Student: The target is a lipocalin-like domain-containing protein from Lacinutrix: MKHQIKIILLILSCVTLFNCSSDDDSSENINSDNDFIGEWLRTDSTDSIQYKIVFTKQVLESDTRKIGYIISSVTYSTGEATSSLGDFNWTINNDILTLDDVVTTFQFLSNGEILLLPGFSEFEFVKQ

The starting minibinder is: MKKIRRRFKMVDIIKKGNKIYVVFSREDDDKPEEIEIEPDKEINDAQGFMQFAEQVLEKLNKLQ

Predicted structure:
């Protein structure tokens, strides 16, 4: 009786390990460079404030790292407006995204339509 | 992977009244430069202004 229970638990553990190995598709986030490519609008954006991150595959002639840019815009009730655009270099190493000097983990949600960068922003980003 | 030439690493665009000012820094020079331009379109919100700013940057980089 007790030996049969131990054998069943061992078989169940093997099934659990087999199921864990099927998660290799999610660990294949090494292809996640492509998952980042595109435009991402921060969820606090409104008619008067916009914040967007753009990741590209492009590399400057003077550099070996991929570039992106952040663009933000503010409009005021006076009719005045400002916009700022700055470049950044970005790399992925395992589960870490580096944006110039900023290091953050990342998570994709909603089938790749939502990006979390908790070390970078308290707000989520939505794929455009 | 195709490398690109980008001469301008930072661009600020400021709208005051009917005038638009572009303030930019070259990649190899931290001294800001300023020019005045007129927009082709009426710009009514932050998204429209952001799109205009992206178009200006794209033109600046293509002039290289």
């Amino acid at each position: 009786m007790k030996h049969q229970i131990k054998i069943i638990l061992l078989i169940l553990s093997c099934v659990t390990l087999f199921n864990c190995s099927s998660d290799d598709d999610s660990s294949e986030n090494i292809n996640s460079d492509n998952d980042f490519i595109g435009e991402w609008l921060r969820t606090d954006s409104t008619d008067s404030i916009q914040y967007k991150i753009v990741f590209t595959k492009q590399v400057l002639e003077s550099d070996t790292r991929k570039i992106g840019y952040i663009i933000s815009s503010v409009t005021y009730s006076t009719g005045e407006a400002t916009s700022s655009l700055g470049d950044f270099n970005w790399t992925i190493n395992n589960d870490i995204l580096t944006l110039d000097d900023v290091v953050t983990t990342f998570q994709f949600l909603s089938n790749g339509e939502i990006l979390l960068l908790p070390g970078f922003s308290e707000f989520e980003f939505v794929k455009q | 992977m195709k490398k690109i030439r980008r001469r301008f690493k930072m661009v600020d665009i400021i709208k005051k009244g009917n005038k638009i000012y572009v303030v930019f820094s070259r990649e190899d020079d931290d001294k800001p430069e300023e020019i005045e331009i007129e927009p082709d379109k009426e710009i009514n919100d932050a998204q429209g202004f952001m799109q205009f700013a992206e178009q200006v940057l794209e033109k600046l980089n293509k002039l290289q």

Tutor: Every structure and binding outcome here is a computed prediction, not a measurement.

Student: The first round makes binder substitutions R6M and D45A. R6 grazes target L60 and D87; D45 grazes target D47 and T75. What is your estimate for binding?

Tutor: It weakens, by this estimate. The variant has no reliable pose, so contacts cannot explain why.

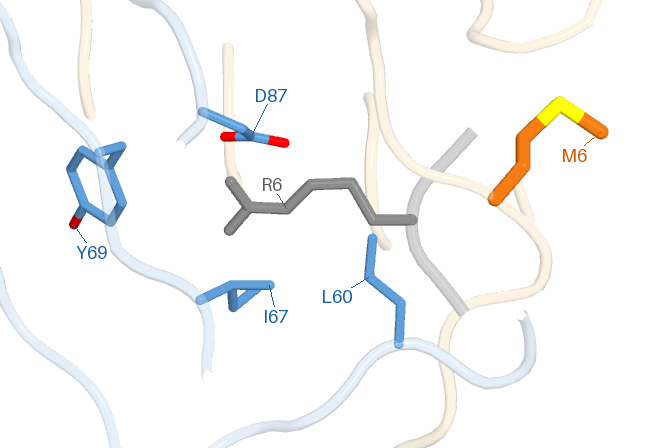
Binder R6M, old side chain gray and new orange, with target L60, I67, Y69 and D87 in blue. The close-ups each come from a single predicted structure, whose polar contacts are dashed; the text follows the consensus of the predictions, so the two can differ.

Student: Does R6K with F8Y outperform the incumbent, still the starting design? Both original loop residues brush target D87.

Tutor: No, it is predicted to underperform. Although charge and aromatic character are preserved, its placement is uncertain.

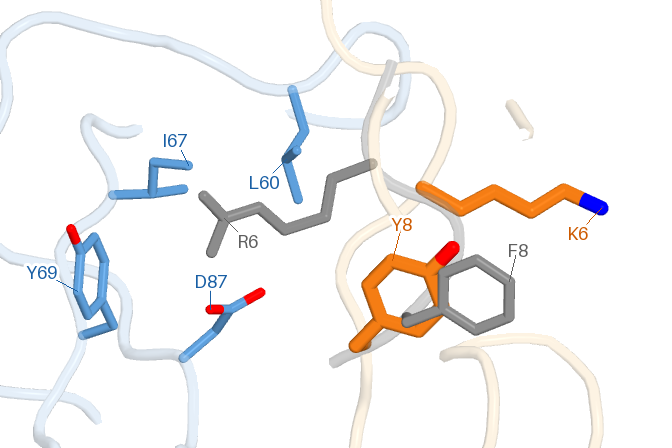
R6K and F8Y with target L60, I67, Y69 and D87.

Student: Rate R6V plus I13Y for affinity. I13, in the binder's second strand, pairs backbones with target S83.

Tutor: Negative, most likely. No trustworthy pose emerges to suggest a cause.

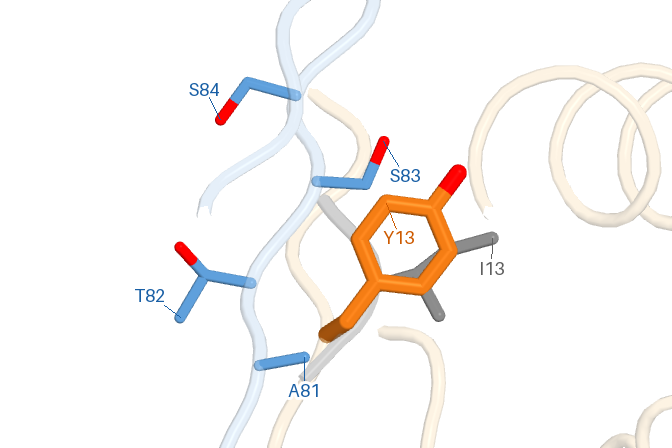
I13Y with target A81, T82, S83 and S84.

Student: Do K15L, L57Y and K59R reduce affinity? K15 hydrogen-bonds to target G79 and A81. In the binder's helix, L57 rests against target L85, while K59 has no lasting contact.

Tutor: No, predicted affinity rises greatly, making this the incumbent. L15 keeps target A81 but loses G79. Y57 lies against target Y69, L85 and D87, hydrogen-bonding to D87. Tyrosine's ring and hydroxyl plausibly suit this partly greasy, partly charged patch, though the substitutions share the credit.

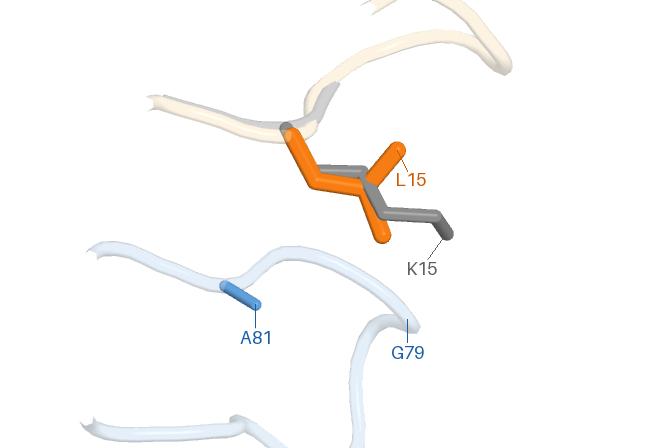
K15L with target G79 and A81.

Student: Do I4K, R5M, R7N and L15N weaken or strengthen binding? I4 touches target E61, R5 target Q58 and L60, and L15 target A81. Loop residue R7 contacts target L60, D87, F88 and N89 and salt-bridges D100.

Tutor: They weaken predicted binding sharply, leaving no dependable pose. Asparagine lacks R7's reach and charge, which may contribute.

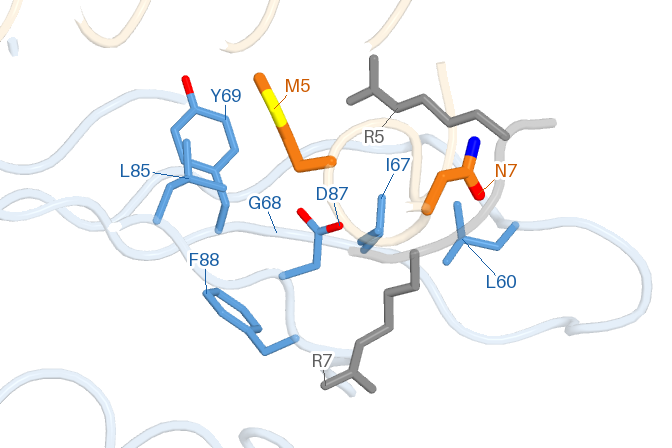
R7N and R5M with target L60, D87, F88 and neighbors.

Student: Would you keep or drop R5N, R7K, Q47H and F49K? Besides those arginines, this changes two helix residues: Q47 skims target Q50, and F49 covers target A81, T82 and S83.

Tutor: Drop them; modelled binding suffers badly, with no convincing placement. Lysine may replace arginine's hydrogen bonds poorly at 7 and bury a charge at 49.

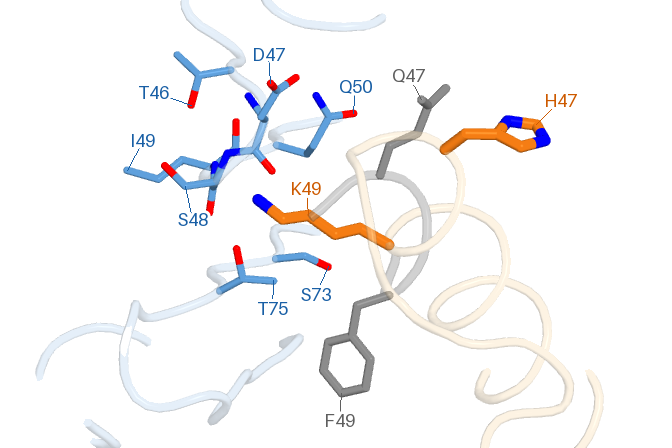
F49K and Q47H with target Q50, S73, T75 and neighbors.

Student: What is your estimate for I4Y, R5S, I14Y and A46H? I4 and R5 meet target Q58, L60 and E61; I14 touches target T82. A46 pairs backbones with target D47 and nestles against S48, I49, Q50 and S73.

Tutor: Binding weakens greatly, by this estimate. Y4 bonds to target Q58 and H46 to target T75, but the binder shifts and its M50 leaves target Q50 and K52. Histidine may be too bulky for alanine's niche.

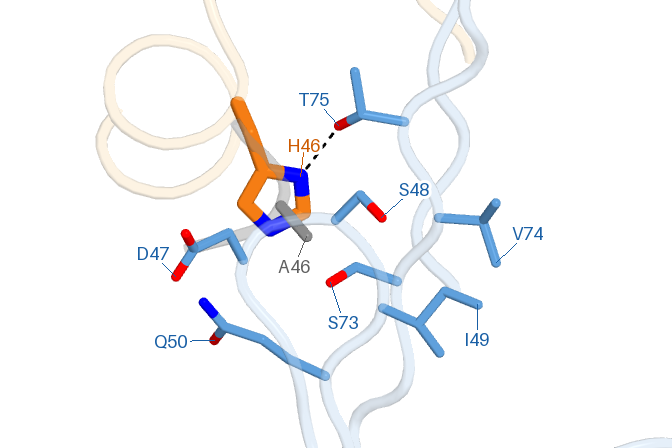
A46H with target D47, S48, Q50, T75 and neighbors.

Student: Does the K3H, M10E, D12N, D45N variant outperform the incumbent? K3 lacks a stable contact, M10 grazes target L85, D12 hydrogen-bonds to target S84, and D45 brushes target D47 and T75.

Tutor: Yes, it outperforms in prediction and becomes the incumbent. E10 and N12 both hydrogen-bond to target S84, while H3 and N45 make only glancing contact. Polar partners may suit that serine's hydroxyl, though no substitution is isolated.

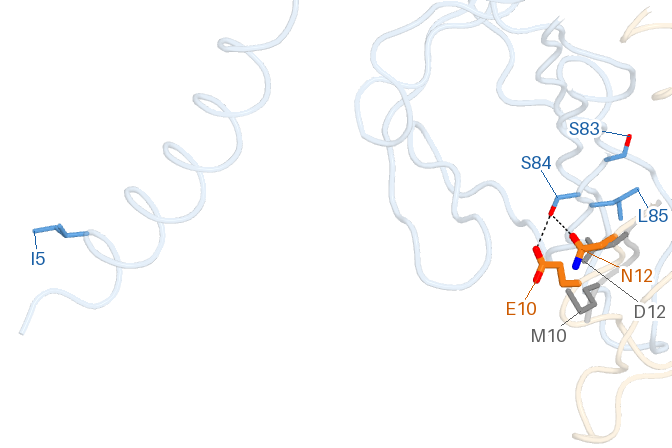
D12N and M10E with target I5, S83, S84 and L85.

Student: Rate E10D with L15K. E10 bonds to target S84, and L15 sits against target A81.

Tutor: Negative, most likely, for predicted affinity. K15 keeps the contact with target A81, but D10 loses its bond, perhaps because aspartate is shorter.

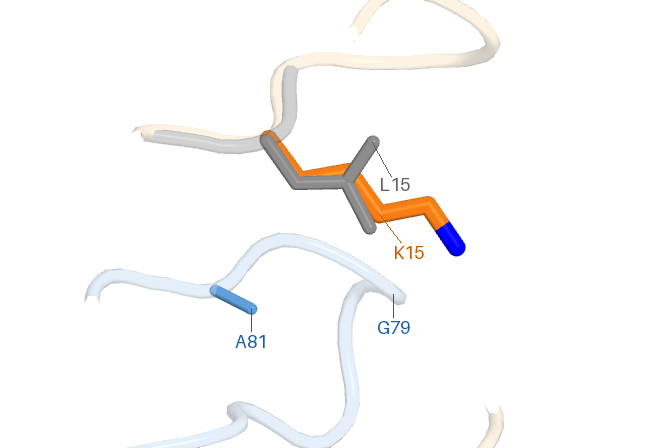
L15K with target G79 and A81.

Student: Do S25K and F49M reduce affinity? S25, in the third strand, has no regular partner; F49 covers target A81, T82 and S83.

Tutor: No, computed affinity increases, and this becomes the incumbent. M49 covers the same residues, K25 stays unengaged, and binder F8 gains backbone pairing with target D87. Flexible methionine may settle against the target strand better than a rigid ring, though K25 could contribute.

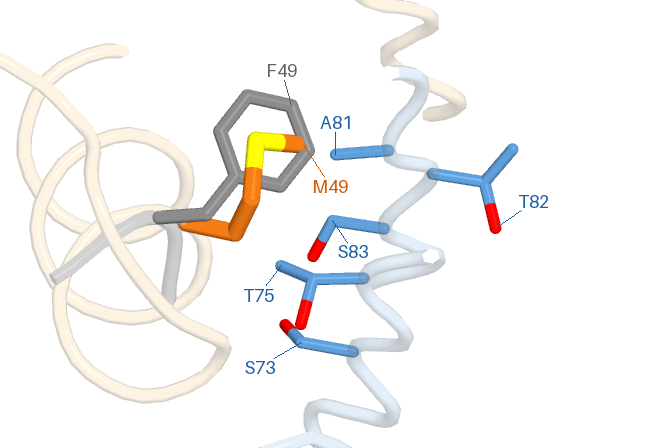
F49M with target S73, T75, A81, T82 and S83.

Student: Do I13V, Q47K and M49F weaken or strengthen binding? I13 has a backbone bond with target S83, Q47 has one with target Q50, and M49 covers target A81 through S83.

Tutor: They weaken it greatly, as modelled. V13 and F49 keep their partners, but K47 loses its bond and binder R7 leaves target L60 and I67. The damage may spread through the interface.

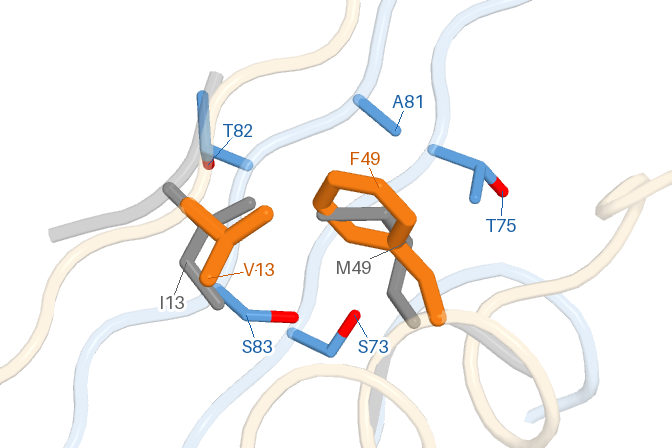
M49F and I13V with target A81, T82, S83 and neighbors.

Student: Would you keep K16R with M49F? K16 leans on target E80, beside the stretch that binder M49 covers.

Tutor: Drop it; predicted binding suffers heavily. R16 gains a salt bridge to target E80, but binder R5 loses one to target E61. Such distant losses may outweigh the gain.

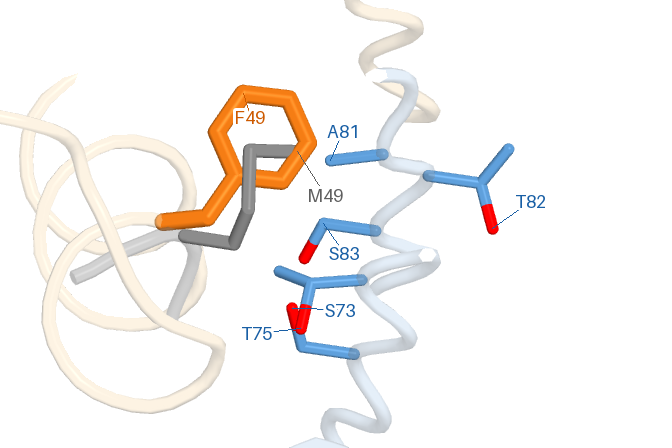
M49F with target S73, T75, A81, T82 and S83.

Student: And your estimate for K16R with N44S? K16 touches target E80; loop residue N44 has no persistent contact.

Tutor: Binding weakens, by this estimate. The salt bridge forms again, while binder M50 loses a backbone bond with target S73. The contacts offer no clear cause.

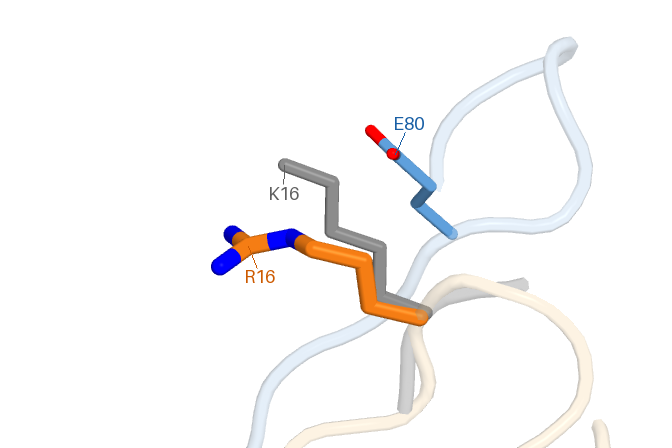
K16R with target E80.

Student: Does R6K with K16R and M49F outperform the incumbent? R6 now has no settled partner; the other two span target E80 through S83.

Tutor: No, it is predicted to underperform badly. K6 and R16 salt-bridge target D87 and E80, respectively, but the pose moves and binder R7 loses its bond to the backbone of target D87. K6 may compete with its neighbor.

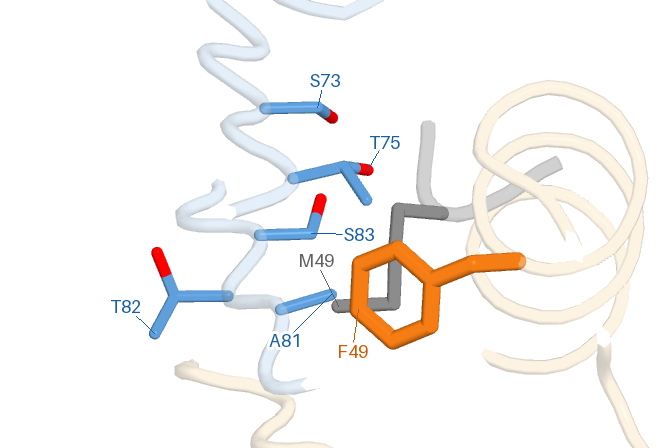
M49F with target A81, T82, S83 and neighbors.

Student: Rate F8E, V11I and N12E. The original residues hydrogen-bond to target D87, L85 and S84, respectively.

Tutor: Strongly negative, by prediction. I11 keeps its backbone pairing, but E8 and E12 hardly touch the target. Repulsion between E8 and target D87 is one plausible cause.

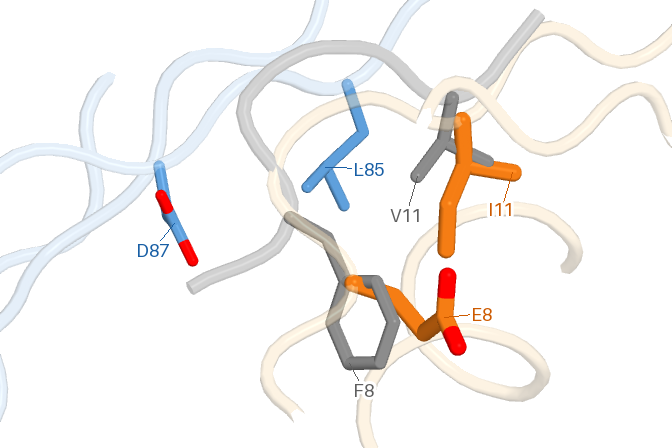
V11I and F8E with target L85 and D87.

Student: Do D29E and M49F reduce affinity? Loop residue D29 makes no lasting contact; M49 lies on target A81 through S83.

Tutor: Yes, expected affinity falls steeply. E29 stays unengaged and F49 keeps that patch, but the binder shifts and its R7 loses a salt bridge to target D87. The ring seems the likelier cause.

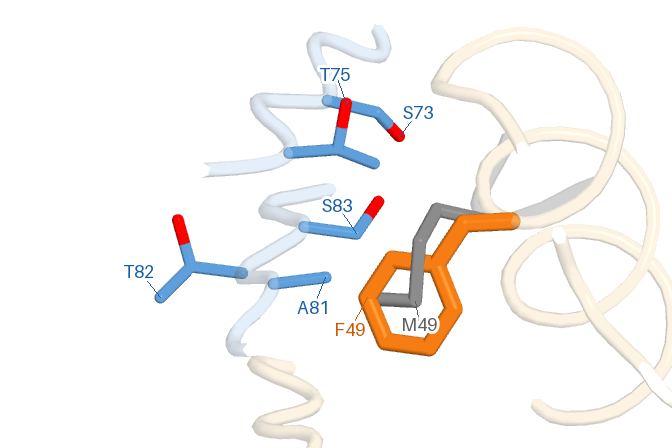
M49F with target S73, T75, A81, T82 and S83.

Student: Does F8Y weaken or strengthen binding when paired with M49F? F8 pairs backbones with target D87.

Tutor: The pair weakens modelled binding greatly. The pose shifts, binder K9 takes over that pairing, and F49 retains only target A81. The binder's strands may align less well.

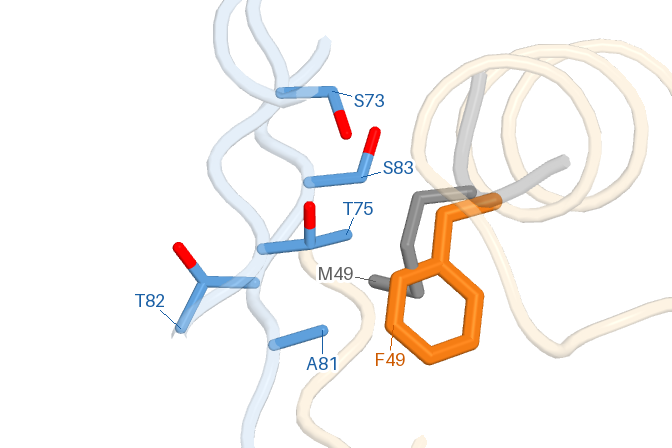
M49F with target A81, T82, S83 and neighbors.

Student: Would you keep F8Y, I13V, K16R and M49F together? The original residues contact target D87 and E80 through S83.

Tutor: Drop them; computed binding suffers severely. V13 holds its backbone bond, but Y8, R16 and F49 all lose contacts. Binder I4 also unpairs from target V59, suggesting widespread loosening.

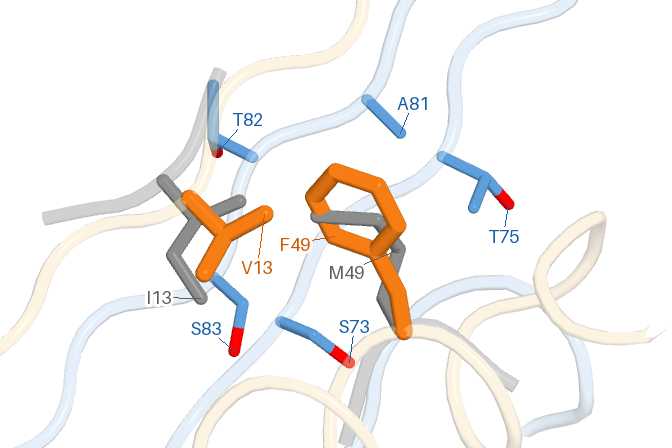
M49F and I13V with target A81, T82, S83 and neighbors.

Student: What is your estimate for D29E, E42K and M49F? Neither loop residue engages the target steadily; M49 covers target A81 through S83.

Tutor: Binding weakens greatly, by this estimate. E29 and K42 stay unengaged and F49 keeps the patch, but binder I4 again unpairs from target V59. Every round restoring F49 fares much worse, which implicates the ring, though it never changes alone.

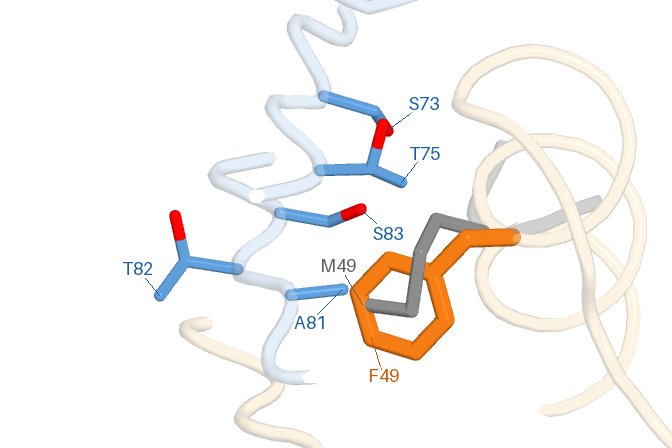
M49F with target S73, T75, A81, T82 and S83.

Student: Which design is best overall?

Tutor: The incumbent, carrying K3H, M10E, D12N, K15L, S25K, D45N, F49M, L57Y and K59R. It has a confidently modelled interface and is predicted to bind far better than the start: MKHIRRRFKEVNIILKGNKIYVVFKREDDDKPEEIEIEPDKEINNAQGMMQFAEQVYERLNKLQ

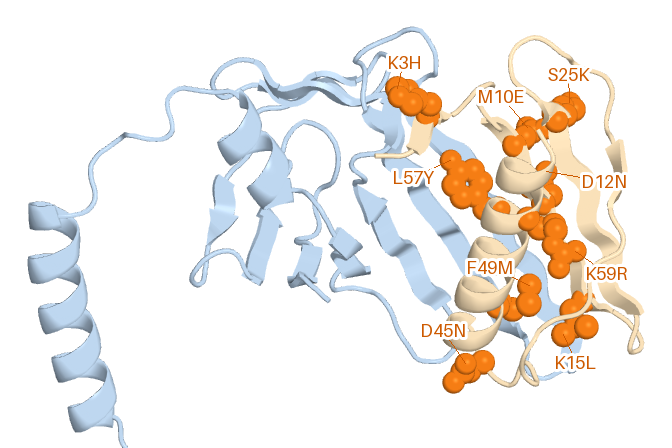
The final complex, target pale blue and binder pale orange, with side chains that differ from the start as orange spheres.

Student: What does this target want from a binder?

Tutor: The predictions favor backbone pairing along its strands: binder K2 and I4 with target V59, and binder F8, V11, I13 and L15 with target D87, L85, S83 and A81, respectively. Arginine at binder position 7 reaches target D87 and D100, while a small polar side chain at 12 suits target S84.

In the binder's helix, they favor small alanine at 46, flexible methionine at 49, and tyrosine at 57 for both packing and hydrogen bonding. Binder M50 and E54, never varied, engage target K52 and I71.

They disfavor bulk at 46, a ring or charge at 49, glutamate at 8 and replacing R7, although each lesson is inferred from combined substitutions. A new salt bridge appears to be a poor trade when established contacts loosen elsewhere.